Editing a minibinder against an allene oxide cyclase barrel-like protein

The binder covers a patch of strands and neighboring loops on an allene oxide cyclase barrel-like domain-containing protein from Streptomyces cellostaticus. It is a helical minibinder of 66 residues. Every structure and effect described here is a model's prediction, untested by experiment.

Target sequence, possibly one domain of the protein: MAGNTASAHAADHHGRHVHINANFAATVVVDPDSLTCGGFDVTAQGTATGSPIGAKGTWQDQETACTLPLPGHYDINGTAIIGARDGDQISLGYHLTAPLTDGTTVYPSGTFWIKGGTGEYAHASGGGTMNAVVNLLDTAHVSATLDGSIS

Starting binder: DILDILEEAIEKLPEDKAEIVEDVMEEYREAKEKDSEEAKQLLAQIVMLLSAFGSGDPDVVLKLAA

Predicted complex (target, then binder):
């Protein structure tokens, strides 16, 4: 009898994979009075695609970034809203760092955590890793990848 | 003065780095003269480049806050 199907399915309550690629344009301004570490306020808008959101998703973010010494690096804290293809949204926070390597390309990396969202994501949780590539000479074309889980 | 602060920081850079920042400075001077909204973004770009080339020295940001 397939009566034990419920027991097997009880063990299947685990998170879904997050694998999202985002491409966005950032607007950066200097704001020495910004909250914690000061220095730069950033807003960004663009596109996102991948699991679980599907194709033709959207990316919006707000962050603050500063430079800290010893060793010199960017310390980046922000929040983002990812719009899925069906219009439901994932809300997340992130904390990234990037070494200052005496060059014009910066490679932020760190973690994100899911704060919730709307619709099917209203009570979502989870998180993972986030990596980005920023050309300081062209902040209109930033790319980022999120890898992790959502439940 | 913002321009004096930035020019002083650029003078401390090696020639190749200074040329990169000076190209953006030219755009910044033009945007600033026109009172263009782009000036704020160009300023941020200059300060980010100076930070990258200065190994994270916060001196420019502190001088701008004063």

Each trial edits the working design, the best so far, and is compared with it. Residues belong to the binder unless marked as the target's.

Problem 1. Q41 in helix 3 rests against target T27, and A65 in helix 4 against target P32. What do Q41T and A65F do?

Solution. The pair is predicted to be beneficial and enters the working design. T41 only grazes the target, while F65 spreads over target V30, D31, P32 and S34. P58 and V61 also gain contacts. The ring probably buries more surface than alanine can, though neither edit is tested alone.

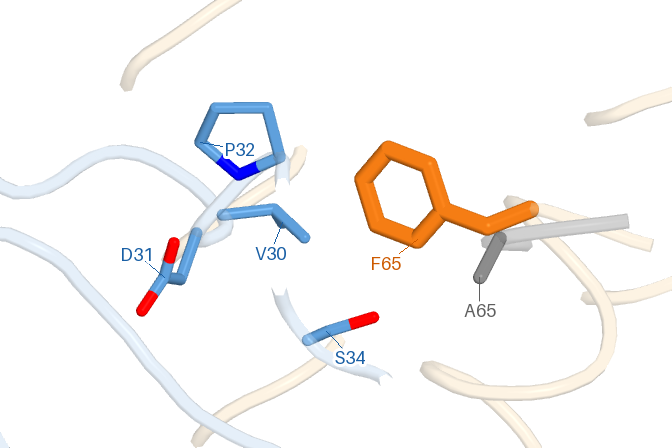
A65F beside target V30, D31, P32 and S34, with the old side chain gray, the new one orange and target residues blue. Dashes in these pictures mark polar contacts in a single prediction; some don't hold up in repeat predictions, and the text doesn't count them.

Problem 2. A44 sits against target V28 and V29, Q45 hydrogen-bonds to the backbone of target L136 and L137, and G56 skims target T67 and L100. How do A44F, Q45M and G56S fare?

Solution. Predicted binding is much weaker, and the edits are dropped. The model cannot place this binder reliably. Phenylalanine may overfill alanine's space, and methionine cannot replace glutamine's hydrogen bonds.

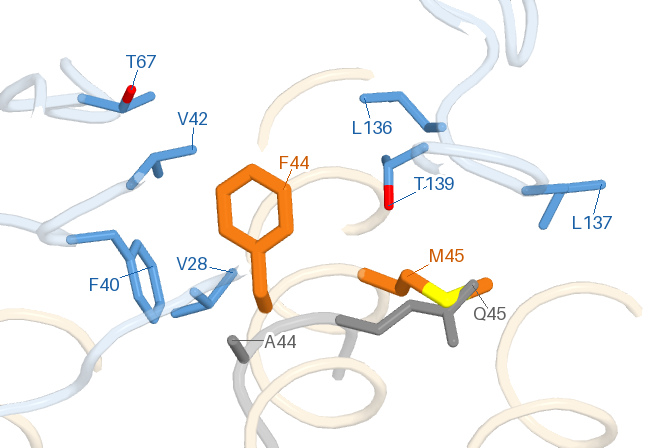
A44F and Q45M with target V28, F40, L136 and L137.

Problem 3. V47 touches target V30 and F40, and F65 covers target V30, D31, P32 and S34. What follows from V47I and F65D?

Solution. The variant is a far poorer predicted binder and is discarded. I47 keeps only target F40, and D65 makes no lasting contact. A short, charged side chain probably substitutes badly for a ring on this partly nonpolar surface.

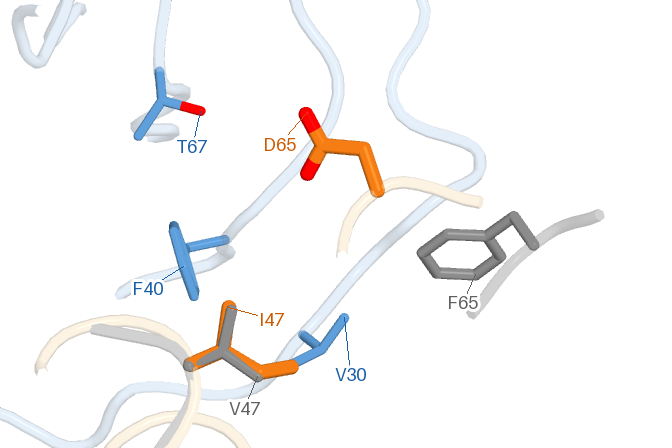
V47I and F65D with target V30, F40 and T67.

Problem 4. T41 brushes target T27 and V28, while F53 lies along target D102, G103 and T104. What is the effect of T41I and F53Q?

Solution. These edits are expected to hurt badly and are not kept. No dependable pose emerges. Losing the flat ring against that target loop is a plausible cause, but T41I may contribute.

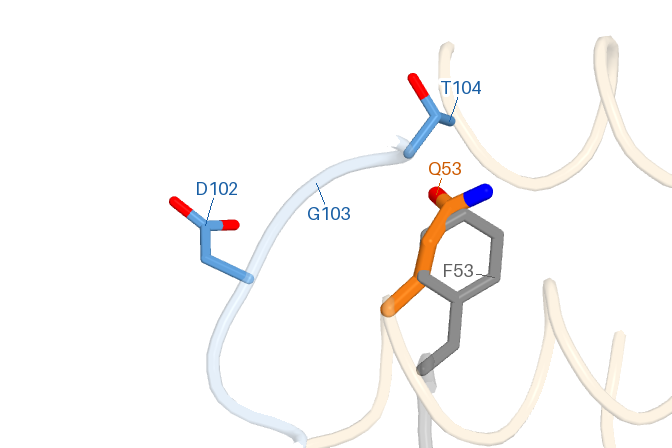
F53Q with target D102, G103 and T104.

Problem 5. K17 in helix 2 forms a salt bridge with target D102. M48 nestles against target V28, F40 and L136, and its backbone hydrogen-bonds to target Y74. What happens with K17G and M48E?

Solution. The combination is predicted to be strongly deleterious, so the working design stands. The binder docks differently, with G17 disengaged and E48 touching and hydrogen-bonding to target Y74. That bond seems poor compensation for a lost salt bridge and lost nonpolar packing.

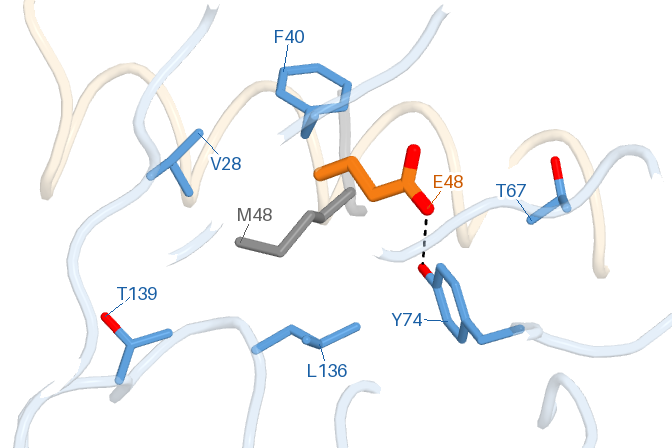
M48E with target V28, F40, Y74 and L136.

Problem 6. L49 meets target L136 and L137, A52 lightly touches target L100 through G103 and L136, and F65 covers the target around P32. How do L49G, A52F and F65R compare?

Solution. They are predicted to diminish binding sharply and are set aside. The binder's placement is uncertain. Glycine removes nonpolar surface and tends to loosen helices, while F52 may crowd the target loop and R65 gives up the ring.

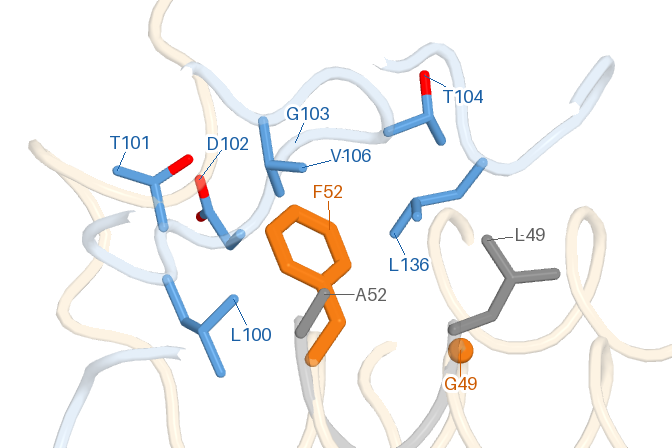
L49G and A52F with target L100 through T104 and L136.

Problem 7. K17 pairs with target D102, Q45 bonds to the backbone of target L136 and L137, and F65 lies over target V30, D31, P32 and S34. What comes of K17Y, Q45F and F65Y?

Solution. Predicted binding falls steeply, and the edits are rejected. In a changed pose, F45 meets target F40 and neither tyrosine holds a contact. The lost polar links may have oriented the binder, so this says little about F65Y alone.

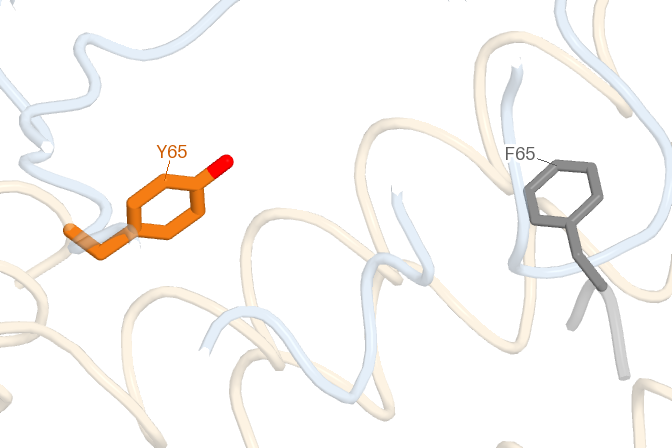
F65Y, with no target residue near enough to be drawn.

Problem 8. A52 grazes target L100 through G103 and L136, V61 touches target G38, and L62 touches target L35. What do A52S, V61I and L62F bring?

Solution. The variant is a better predicted binder and becomes the working design. S52 hydrogen-bonds to the backbone of target T101 and G103. I61 still meets target G38, and F62 just skims target T36 and G38. Serine's small hydroxyl plausibly suits this loop, although its share is not isolated.

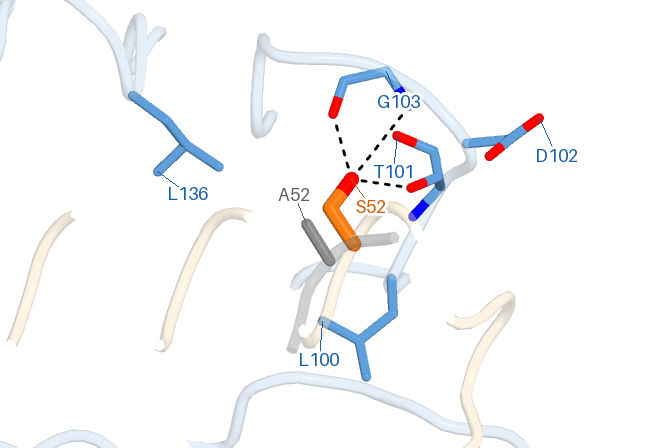
A52S with target L100 through G103 and L136.

Problem 9. M48 contacts target V28, F40 and L136, S52 bonds to target T101 and G103, and F62 brushes target T36 and G38. What results from M48I, S52T and F62I?

Solution. Predicted binding is weaker, and none is retained. I48 loses target V28, and I62 makes no lasting contact. T52 bonds to target Y74 instead and touches target L100 and L136. K17 trades its salt bridge for a backbone hydrogen bond. Branching near the backbone at 48 and 52 may spoil the fit.

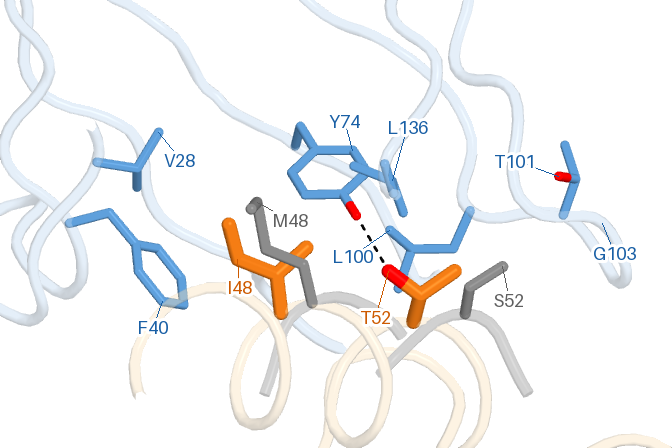
M48I and S52T with target V28, F40, Y74, T101, G103 and L136.

Problem 10. K17 pairs with target D102, Q45 bonds to the backbone of target L136, and F53 lines target D102 through T104. How do K17F, Q45E and F53I perform?

Solution. The set is expected to hurt greatly and is abandoned. The pose changes, and none of the new residues stays in contact. Phenylalanine cannot form the salt bridge, and charged glutamate lacks glutamine's hydrogen-bond donor, which may explain the shift.

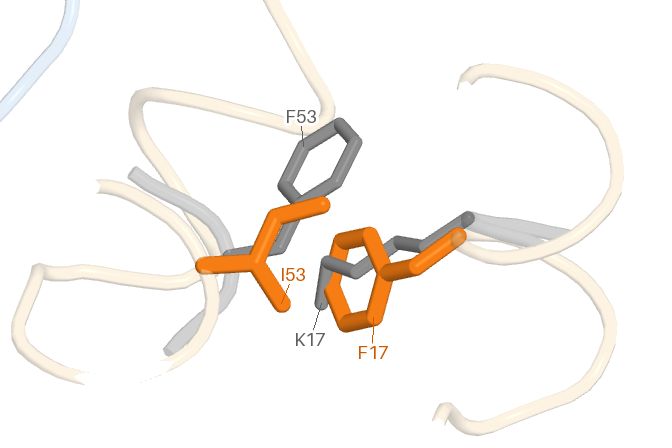
K17F and F53I, with no target residue near enough to be drawn.

Problem 11. A44 fits against target V28, V29 and F40, and L49 against target L136 and L137. What do A44L and L49F change?

Solution. This is a much poorer predicted binder, and the working design stays. The model finds no trustworthy pose. Both variants that enlarge A44 fare badly, suggesting little spare room, though each carries other edits.

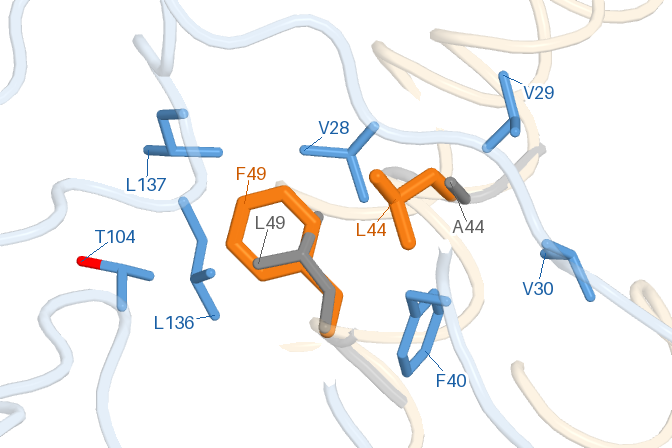
A44L and L49F with target V28, V29, F40, L136 and L137.

Problem 12. S51 lightly touches target T67, Y74 and L100, and F62 skims target T36 and G38. What is the result of S51I and F62R?

Solution. The edits are predicted to boost binding and are carried forward. I51 packs against target F40, T67 and L100, while R62 holds no contact. F65 leaves target P32 and gains target G38, G39 and F40. Isoleucine probably fills a nonpolar gap, but R62 could help indirectly.

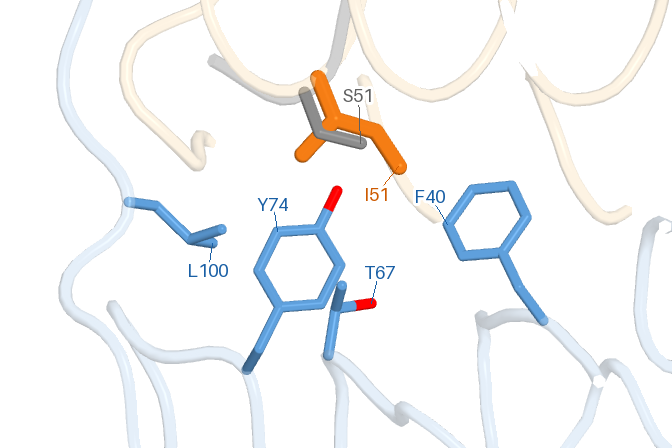
S51I with target F40, T67, Y74 and L100.

Problem 13. Neither A9 in helix 1 nor R62 consistently touches the target. What do A9F and R62F do?

Solution. The pair is predicted to be deleterious and is dropped. F9 stays off the target, while F62 reaches target V30, G39 and F40. F65 loses target G38 and G39 and returns to target P32, so the rings may compete.

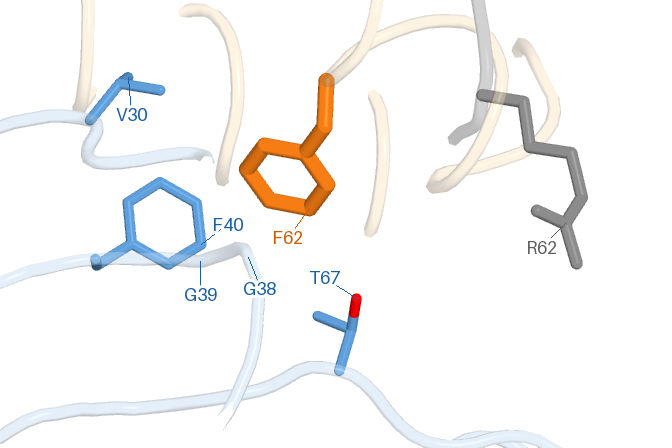
R62F with target V30, G38, G39 and F40.

Problem 14. K34 in helix 2 and R62 both lack stable target contacts. How do K34E and R62F fare?

Solution. Predicted binding is weaker, so neither is kept. E34 remains disengaged. F62 covers target V30, G38, G39 and F40, while F65 loses target F40, again suggesting competition.

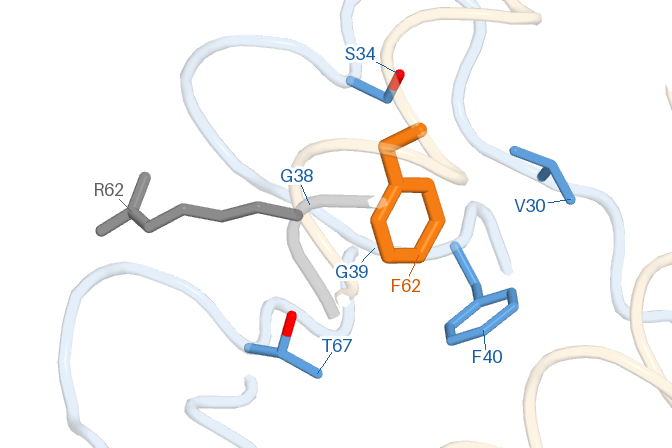
R62F with target V30, S34, G38, G39 and F40.

Problem 15. D1 and R62 have no lasting target contacts, and T41 grazes target T27 through V29. What follows from D1S, T41N and R62L?

Solution. These edits are expected to hurt and are discarded. N41 hydrogen-bonds to the backbone of target V28, while S1 and L62 stay clear. F65 slips from target G38 through F40 back to target P32, which may outweigh the new bond. The contacts do not explain why it moves.

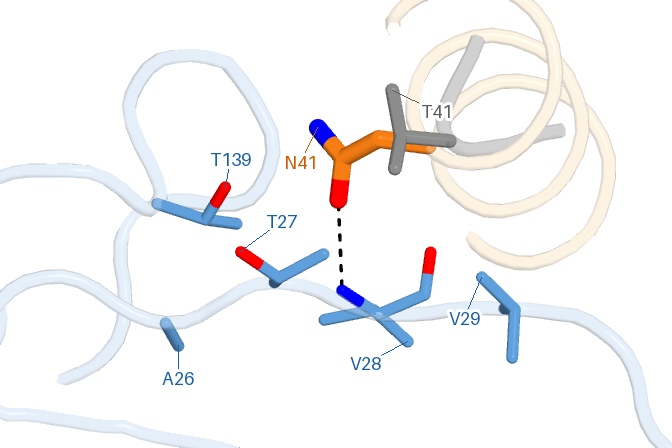
T41N with target A26 through V29.

Problem 16. E19 in helix 2 and R62 make no regular contact with the target. What happens with E19K and R62F?

Solution. The variant is a poorer predicted binder and is not adopted. K19 stays away, F62 meets target V30, G39 and F40, and F65 again loses target G38 and G39. Every replacement of R62 accompanies a disturbed F65, hinting at an indirect role for arginine, though none is tested alone.

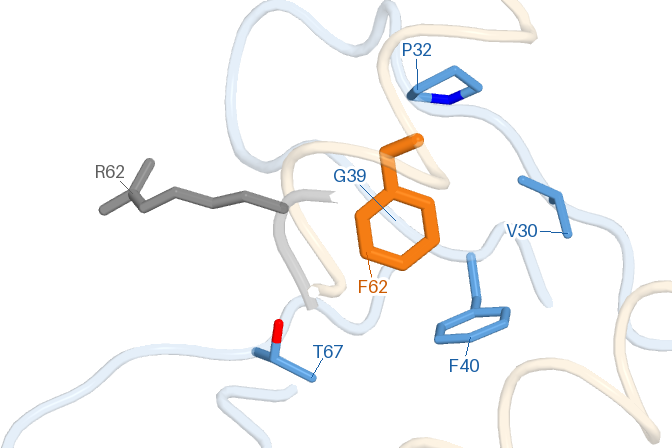
R62F with target V30, P32, G39 and F40.

The best design comes from trial 12 and carries Q41T, S51I, A52S, V61I, L62R and A65F relative to the start. Its predicted binding is far stronger than the starting binder's, and its interface is modelled with confidence.

Final binder: DILDILEEAIEKLPEDKAEIVEDVMEEYREAKEKDSEEAKTLLAQIVMLLISFGSGDPDVIRKLFA

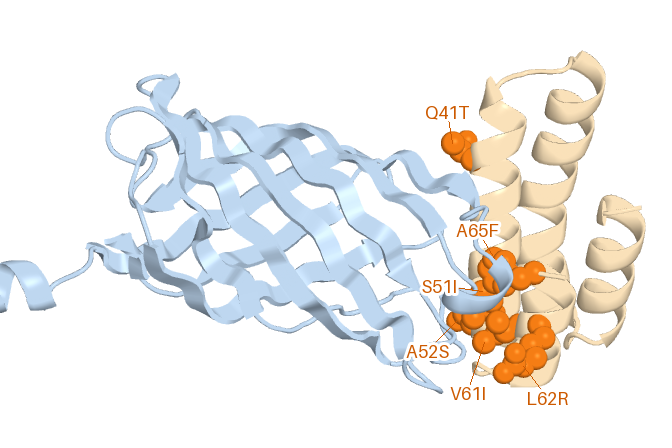
The final complex, with the target pale blue, the binder pale orange and side chains that differ from the start as orange spheres.

The predictions favor a nonpolar face on helix 3, with small A44 against the target's strands and V47, M48 and I51 around target F40. L49 covers target L136 and L137. Flat rings suit the flanking loops, with F53 near target D102 and T104, and F65 across target V30 and G38 through F40. The favored polar links are K17's salt bridge to target D102 and the hydrogen bonds from Q45 to the backbone of target L136 and from S52 to that of target T101 and G103.

With the caution that all edits come in groups, the predictions argue against bulk at 44 or 52, charge at 48 or 65, removing the ring at 53, and replacing K17, Q45 or L49. Once I51 is present, they also favor arginine over a nonpolar residue at 62, even when the latter adds contacts of its own.